# Mutating a nanobody against ferrous iron transport protein A

The starting design is a nanobody (VHH) modelled on a strand-and-loop surface of ferrous iron transport protein A from Anaerospora.

Target sequence, possibly one domain of the protein: MDDVMPLTLLKRGDKAIVASLEPLTAAHFSKLSAFGILPDVLVCVVQSSPAVILQIDYTKVALDRRIAQGIMVVKLRK

Starting nanobody: QVQLVESGGGLVQAEGSLRLSCLVSGDISNANVLGWYRQAPGKQREFVARIYNSGSTGYADSVRGRFTISKDNSKKTLYLQMGSLQPEDTAVYYCRLRNEGEYWGQGTQVTVSS

Folding the sequences together gives this model.
């Protein structure tokens, strides 16, 4: 879908809404949800490589890029 | 400021159909995601359907194949076409606009009688 893309396609400073975690294993889903990464959550990309660092409210979460590829998002317009 | 106003709720017999409307005050193109949620008495509010700015849609499993979400940007209106209604669909239905912020309507009551 044109609006929905892997989180890893976003650049530093981009904001997005989490659309789906469906590509991830149940174990990865459980860990991400515990960190507050759930459908409909607003995230900001602090760093895109070598690891993905997201800002979620006042918390930063670091993710392996392979896991981040499974987080589908909708990029916000600036 | 964004305001959302739902309409079209009412009483309908099981297996019937109903169309909900949500009028958006303000620019609907600023909505990254528009959606419908519902809340039955004694239950948590639950996701029903969403539509992205591109027109791509998503549905809760409980309504997939029976409900259709759509929008008309020129009329600033979000729709929910509900078919094959069952008593379990009885709830207050809420329109939601999501961008960097979050905006909700006041809700419209849908009651499905057996």
């Amino acid at each position: 879908m044109d609006d929905v893309m892997p989180l890893t396609l976003l650049k530093r400073g981009d904001k997005a809404i989490v659309a789906s975690l469906e590509p991830l294993t149940a174990a990865h889903f459980s860990k991400l949800s515990a960190f507050g990464i759930l459908p409909d959550v607003l995230v900001c990309v602090v760093q895109s490589s070598p690891a993905v660092i997201l800002q979620i409210d006042y918390t930063k979460v670091a993710l392996d890029r392979r896991i981040a590829q499974g987080i589908m998002v909708v990029k916000l317009r600036k | 400021q964004v305001q959302l106003v739902e309409s079209g709720g009412g009483l309908v017999q099981a297996e019937g159909s109903l169309r909900l409307s949500c009028l958006v005050s303000g620019d609907i193109s600023n909505a990254n995601v528009l959606g419908w949620y519902r809340q039955a008495p004694g239950k948590q509010r639950e996701f029903v359907a969403r539509i992205y700015n591109s027109g791509s849609t998503g549905y809760a499993d409980s309504v997939r194949g029976r409900f259709t979400i759509s929008k008309d940007n020129s009329k600033k209106t979000l729709y929910l076409q509900m078919g094959s209604l069952q008593p379990e669909d009885t709830a207050v239905y809420y329109c939601r606009l999501r961008n960097e912020g979050e905006y909700w309507g006041q809700g419209t009551q849908v009651t499905v009688s057996s």

All structures are predictions, and every outcome is computed from them rather than measured. Numbering runs sequentially along each chain, not by an antibody scheme.

The nanobody's CDR1 rests N32 against target L76. In CDR2, Y52 lies across target D3, V4 and V74, while S54 hydrogen-bonds to D3. In CDR3, R96 forms a salt bridge with target D40, and R98 lies along target I17 and hydrogen-bonds to the D40 backbone. Binder E100 pairs with target K15, and binder E102 sits near the like-charged D40.

Each round mutates the nanobody and compares it with the reference, the best design so far.

## Round 1: N53S/R96K

Q: What do a smaller polar residue in CDR2 and a different cation in CDR3 do?

A: Predicted affinity is essentially unchanged. N53 only grazes target D3 and R77, whereas serine hydrogen-bonds to D3, without evident benefit. Lysine preserves the salt bridge to target D40. The starting design remains the reference.

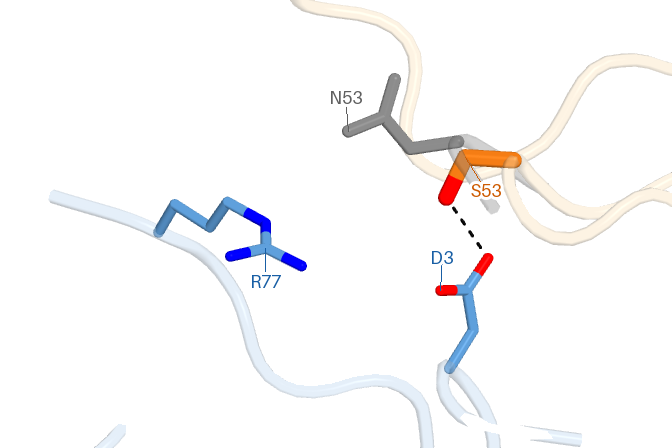
N53S near target D3 and R77, with the old side chain gray, the new one orange and target residues blue. Throughout, dashed lines are the polar contacts of just the one model drawn; some don't hold up in repeat predictions, and the text doesn't count them.

## Round 2: V33R/N53V

Q: How does the design take a charge in CDR1 and a branched hydrocarbon in CDR2?

A: The calculation strongly disfavors the pair. Originally, V33 brushes target I17 and N53 brushes target D3 and R77. The variant cannot be placed reliably, though arginine plausibly suits the nonpolar I17 poorly.

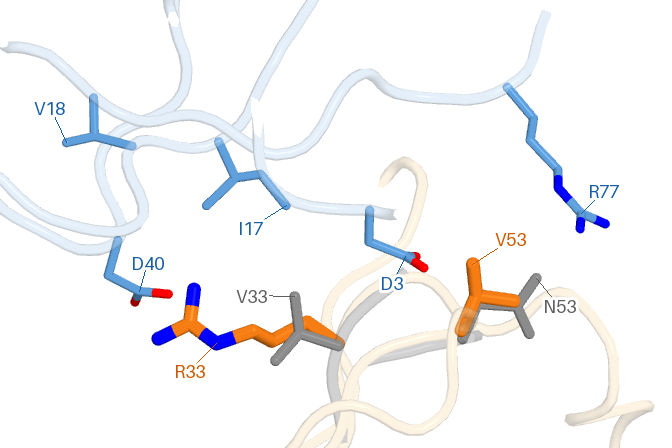
V33R/N53V laid onto the earlier pose, near target D3, I17 and D40.

## Round 3: N32Y/N99F

Q: What happens when asparagines in CDR1 and CDR3 become aromatic?

A: Predicted affinity falls sharply. N32 leans on target L76, and N99 skims target I17 and L76. Rings might suit those nonpolar neighbors, but no dependable binding mode emerges; crowding is one possibility.

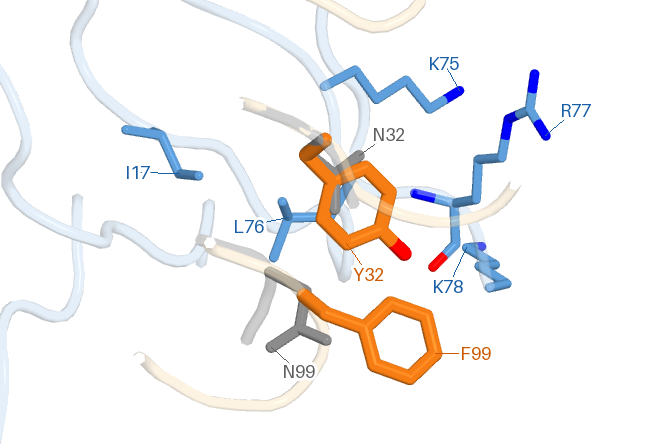
N32Y/N99F laid onto the earlier pose, near target I17 and L76.

## Round 4: Y52F/R96K

Q: What follows from removing a CDR2 hydroxyl and putting lysine at 96?

A: The calculation favors this pair, which becomes the reference. The ring at 52 keeps target V4 and V74 and trades D3 for A19, a nonpolar setting suited to phenylalanine. K96 retains the bridge to target D40, while V33 settles against target I17 and R98 against D40. Round 1 included R96K without gain, suggesting that Y52F contributes, though it is not isolated.

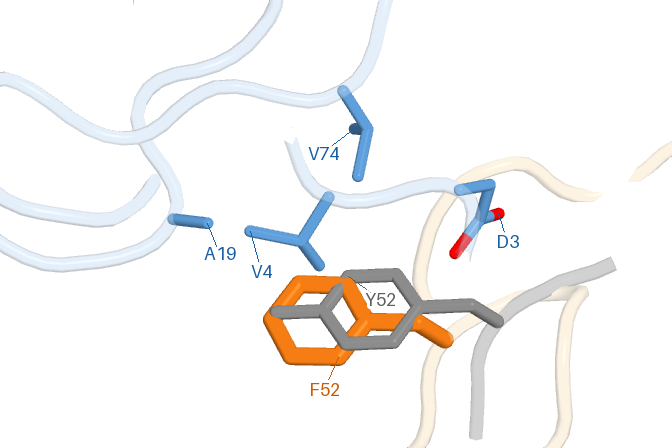
Y52F with target D3, V4, A19 and V74.

## Round 5: N32V/S54R

Q: How do valine in CDR1 and arginine in CDR2 fare?

A: They are expected to hurt. V32 reaches target I17 and V74 as well as L76, but V33 loses I17. R54 lies along target M1, D2 and D3 without serine's hydrogen bonds to D3. Nearby acids evidently do not guarantee arginine a salt bridge.

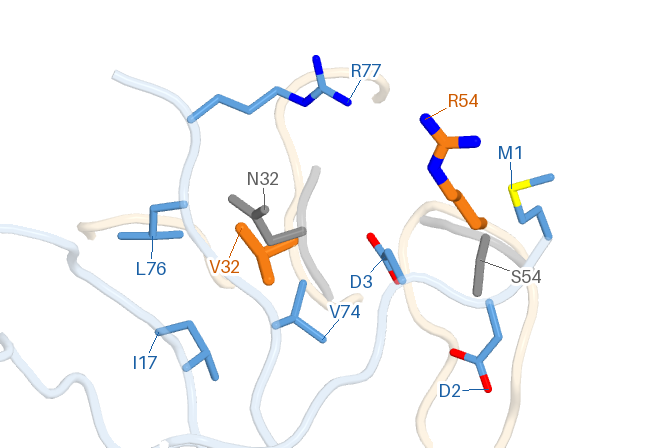
N32V/S54R with target M1, D2, D3, I17, V74 and L76.

## Round 6: S29L/F52Y/N99H

Q: What if tyrosine returns, alongside larger residues in CDR1 and CDR3?

A: Predicted affinity falls. Positions 29 and 99 stay marginal, and Y52 meets the same target V4, A19 and V74 as phenylalanine. R98 gains a salt bridge to target D40, while V33 loses target I17. These contacts do not clearly explain the decline.

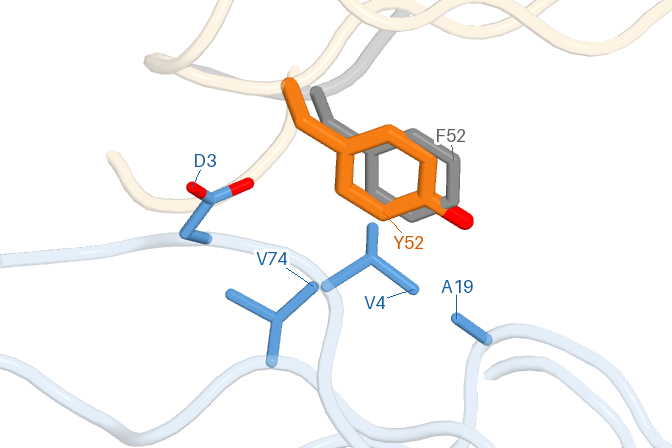
F52Y with target D3, V4, A19 and V74.

## Round 7: F52D/R98I

Q: How does the interface respond to an acid at 52 and a hydrocarbon at 98?

A: The change is computed to be highly unfavorable, and the pose becomes uncertain. Aspartate brings charge to where F52 covers target V4, A19 and V74. Isoleucine lacks the side-chain donors that arginine offers near target D40. Either could be costly.

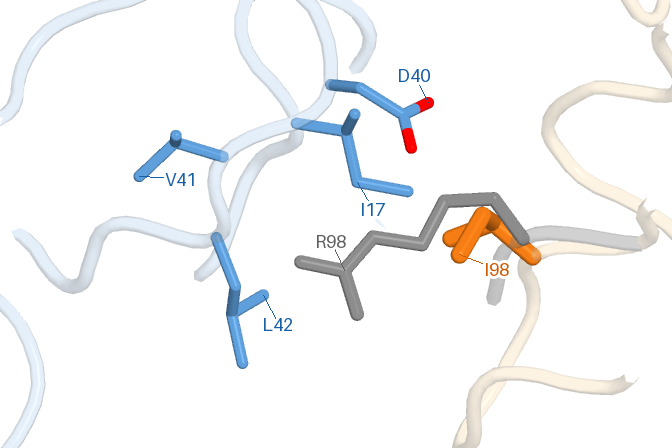
R98I laid onto the earlier pose, near target I17 and D40.

## Round 8: A31S/T57A

Q: What comes of adding a hydroxyl in CDR1 and trimming a CDR2 threonine?

A: Predicted affinity rises, and both mutations join the reference. Neither original residue consistently touches the target. S31 now meets target L76, which N32 and E100 release, while A57 stays clear. Binder Y37, in the framework, gains a hydrogen bond to target D40, and binder R50 gains a salt bridge to it. A subtle reseating may explain the improvement.

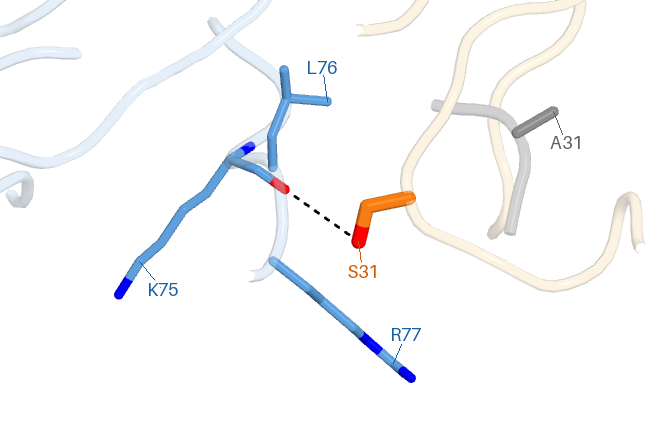
A31S near target K75, L76 and R77, with the old binder laid onto the new pose.

## Round 9: S31Y/V33H/N53Y

Q: What do rings at these CDR1 and CDR2 positions do?

A: They are strongly disfavored by the calculation. Position 31 leaves target L76, and H33 exchanges valine's contact with target I17 for a hydrogen bond to D40. Y53 meets target R77, abandoning a backbone hydrogen bond with D3. F52 also loses target V4 and A19, suggesting that the bulk shifts the nanobody.

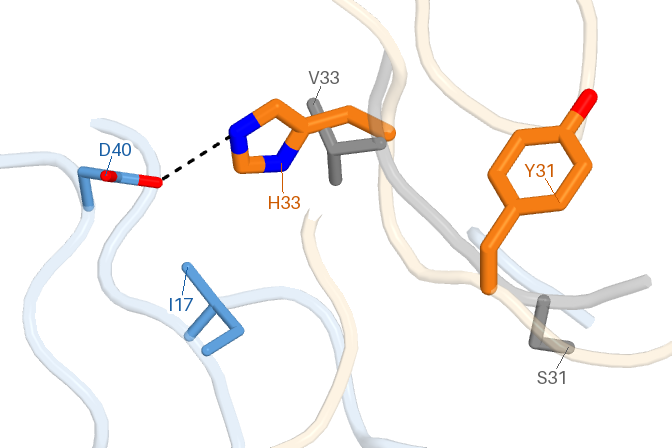
S31Y/V33H near target I17 and D40, with the old binder laid onto the new pose.

## Round 10: R50M/F52M/S56N

Q: How does CDR2 fare with two methionines and an asparagine?

A: Predicted affinity drops steeply, with no trustworthy placement. Methionine cannot reproduce R50's salt bridge to target D40 and may cover target V4, A19 and V74 less well than a ring. S56 is only peripheral, near target D2 and V4.

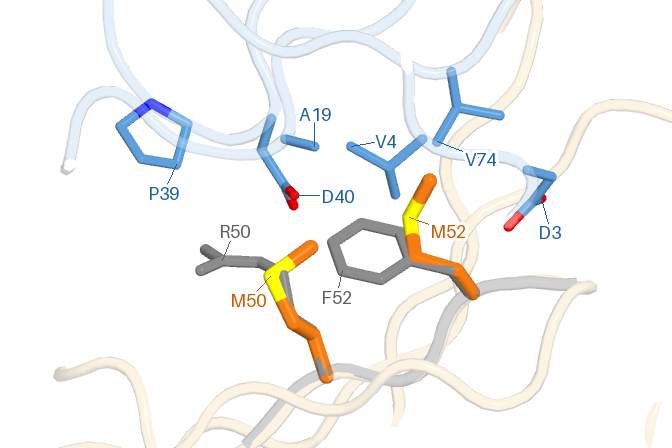
R50M/F52M laid onto the earlier pose, near target V4, A19, D40 and V74.

## Round 11: S31F/R98N

Q: What results from enlarging position 31 and shortening position 98?

A: This is expected to hurt badly, and the model finds no convincing arrangement. Phenylalanine may not fit serine's place beside target L76. Asparagine probably lacks arginine's reach along target I17 to the D40 backbone.

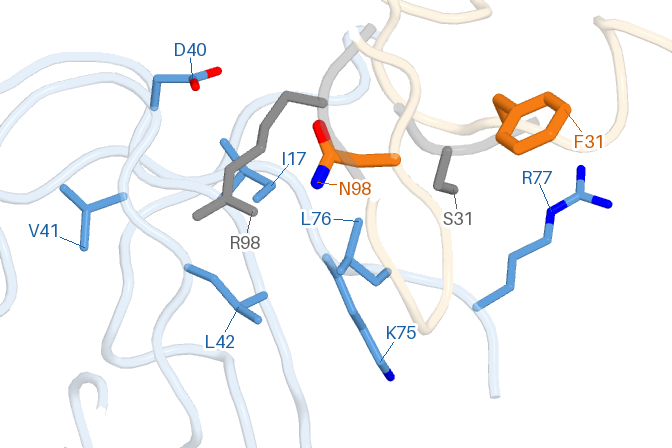
S31F/R98N with target I17, D40 and L76.

## Round 12: I28V/F52Y/K96R

Q: What is the effect of conservative substitutions across all the CDRs?

A: The calculation disfavors them by a wide margin. Position 28 remains off the interface, Y52 loses target V4, and R96 still bridges to target D40. Binder Y37 and R50 both release D40, so modest substitutions may disturb the wider polar network.

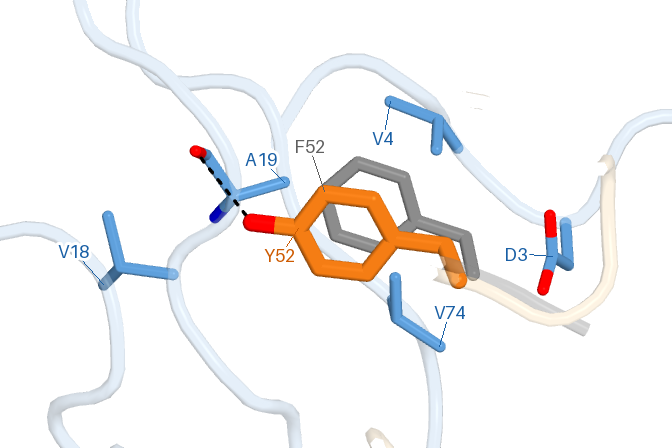
F52Y with target V4, A19 and V74.

## Round 13: S31F/F52Y

Q: How does phenylalanine at 31 work with tyrosine at 52?

A: The combination is computed to be unfavorable. F31 leaves target L76 to N32, and Y52 adds target D3 to its contacts. R98 gains a salt bridge to target D40, but apparently cannot compensate as Y37 and R50 lose that acid and S54 loses target D2.

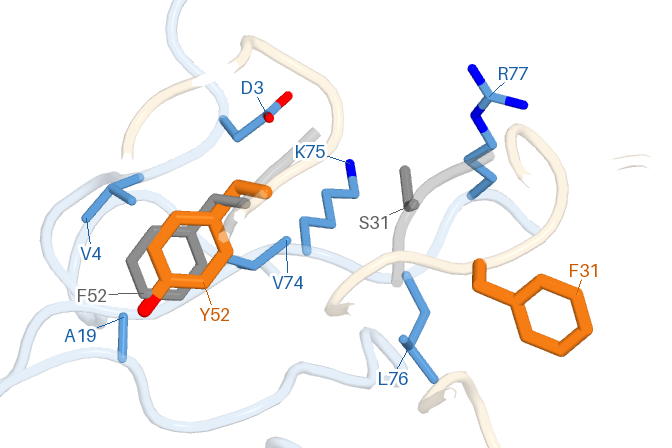
S31F/F52Y with target D3, V4, A19, V74 and L76.

## Round 14: I28V/N30S/S54G

Q: What happens when side chains in CDR1 and CDR2 shrink?

A: Together they are expected to help, and they enter the reference. V28 stays clear of the target, and S30, like asparagine, grazes target R77. Glycine gives up serine's hydrogen bonds to target D3, but neighboring N53 now nestles against D3 and gains a hydrogen bond to it. Glycine may let the loop reposition, although no mutation can be credited alone.

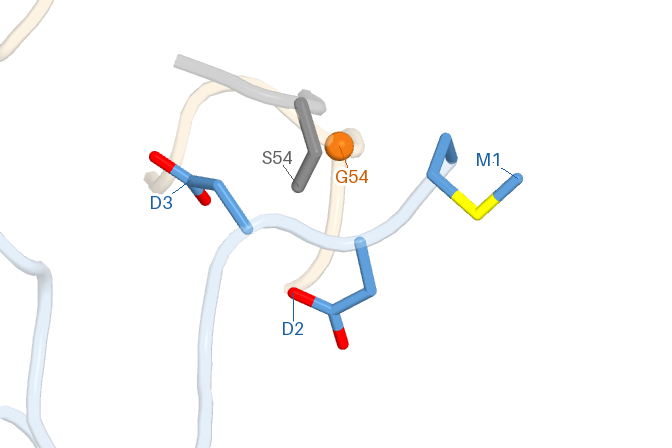
S54G with target M1, D2 and D3.

## Round 15: N53Y/G54F

Q: How does CDR2 respond to adjacent aromatic residues?

A: Predicted affinity plunges, and the docking is unresolved. The pair replaces N53, which hydrogen-bonds to target D3, and G54, which skims target M1, D2 and D3. Large rings probably fit this polar spot poorly.

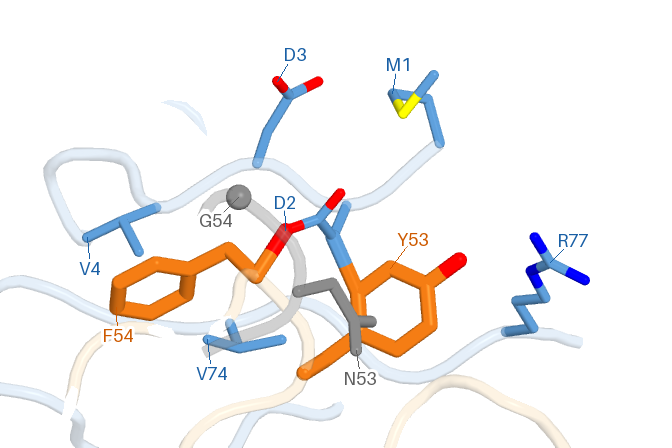
N53Y/G54F with target M1, D2, D3 and R77.

## Round 16: S31F/N53L

Q: What if these two polar residues become hydrophobic?

A: The calculation disfavors the exchange. F31 loses serine's contact with target L76 and its hydrogen bond to the R77 backbone. L53 leaves target D3 for R77. Binder S29 and S30 gain hydrogen bonds to the target K78 backbone, but Y37 and R50 release target D40, apparently a poor trade.

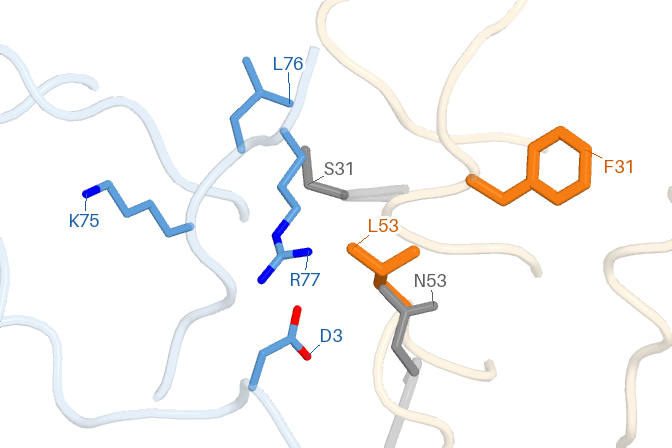
S31F/N53L with target D3, L76 and R77.

## Round 17: R50V/F52S/N99Y

Q: What do smaller CDR2 residues and a CDR3 tyrosine bring?

A: A large fall in predicted affinity, with no credible pose. Valine cannot pair with target D40, and serine offers little cover for target V4, A19 and V74. N99 only skirts target I17, L42 and L76, so tyrosine's role is unclear.

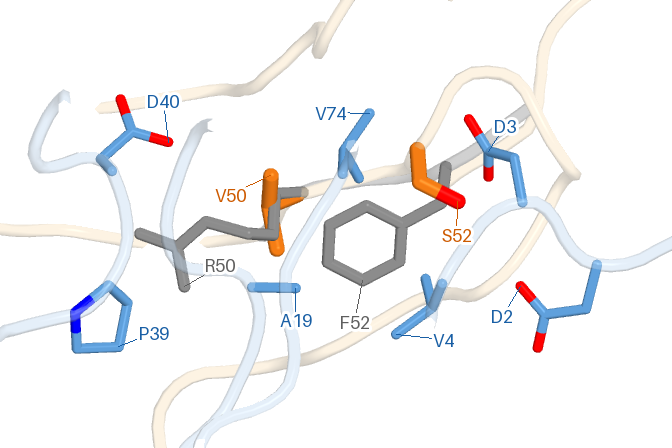
R50V/F52S laid onto the earlier pose, near target V4, A19, D40 and V74.

## Round 18: S29Y/G54P

Q: How do a ring in CDR1 and proline in CDR2 affect the fit?

A: They are computed to be very unfavorable. Position 29 stays peripheral, shifting from target R77 to K78, while P54 withdraws from the target's N-terminus. N53 loses its backbone hydrogen bond with target D3, and Y37 and R50 lose target D40. Proline's rigidity may distort the loop.

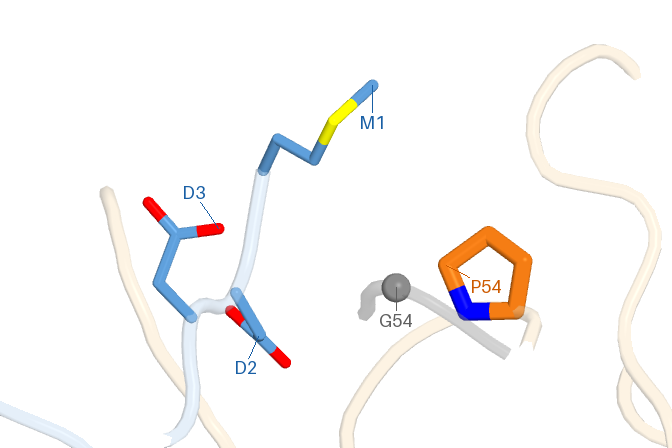
G54P with target M1, D2 and D3.

## Round 19: R50A/N99S

Q: What follows from shortening positions 50 and 99?

A: The pair is expected to hurt severely, and its placement is doubtful. N99 makes only glancing contacts, so losing R50's salt bridge to target D40 is the likelier cause, consistent with rounds 10 and 17.

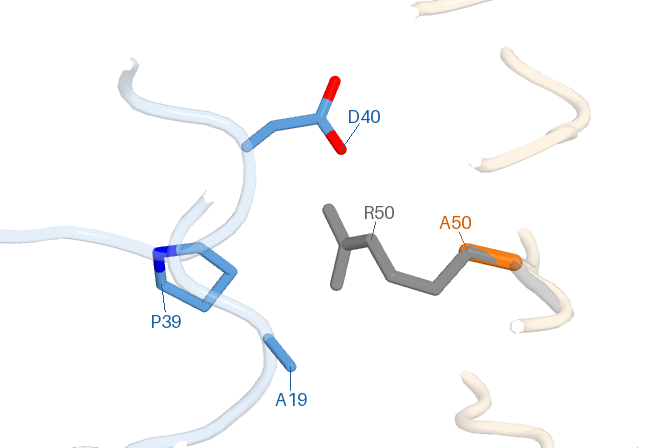
R50A laid onto the earlier pose, near target A19, P39 and D40.

## The resulting design

The best design comes from round 14 and carries I28V/N30S/A31S/Y52F/S54G/T57A/R96K. Its predicted affinity is far above that of the start, though confidence in the modelled interface is only moderate.

Final nanobody: QVQLVESGGGLVQAEGSLRLSCLVSGDVSSSNVLGWYRQAPGKQREFVARIFNGGSAGYADSVRGRFTISKDNSKKTLYLQMGSLQPEDTAVYYCKLRNEGEYWGQGTQVTVSS

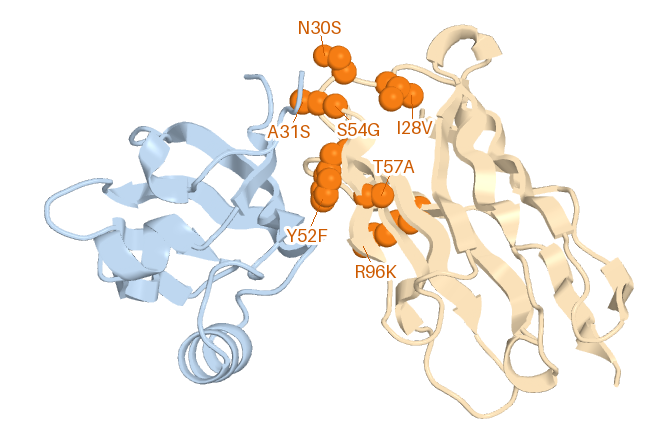
The whole final complex, with the target pale blue, the binder pale orange and side chains that differ from the start as orange spheres.

## What this target wants

The predictions favor surrounding target D40 with cations and hydrogen-bond donors: binder R50, K96, Y37 and R98, the last also lying along target I17. Binder E100 supplies an opposite charge for target K15.

They also favor closely fitted nonpolar side chains, with F52 over target V4, A19 and V74, and V33 against target I17 and V74. At the edges, small polar residues fare best: S31 beside target L76 and R77, and N53 at target D3, next to a flexible G54.

Since mutations always come in groups, the cautions are inferences. The predictions argue against replacing R50 or R98 with neutral residues, exchanging F52 for tyrosine or a nonaromatic residue, placing rings at 31 or 53, and putting bulk or proline at 54.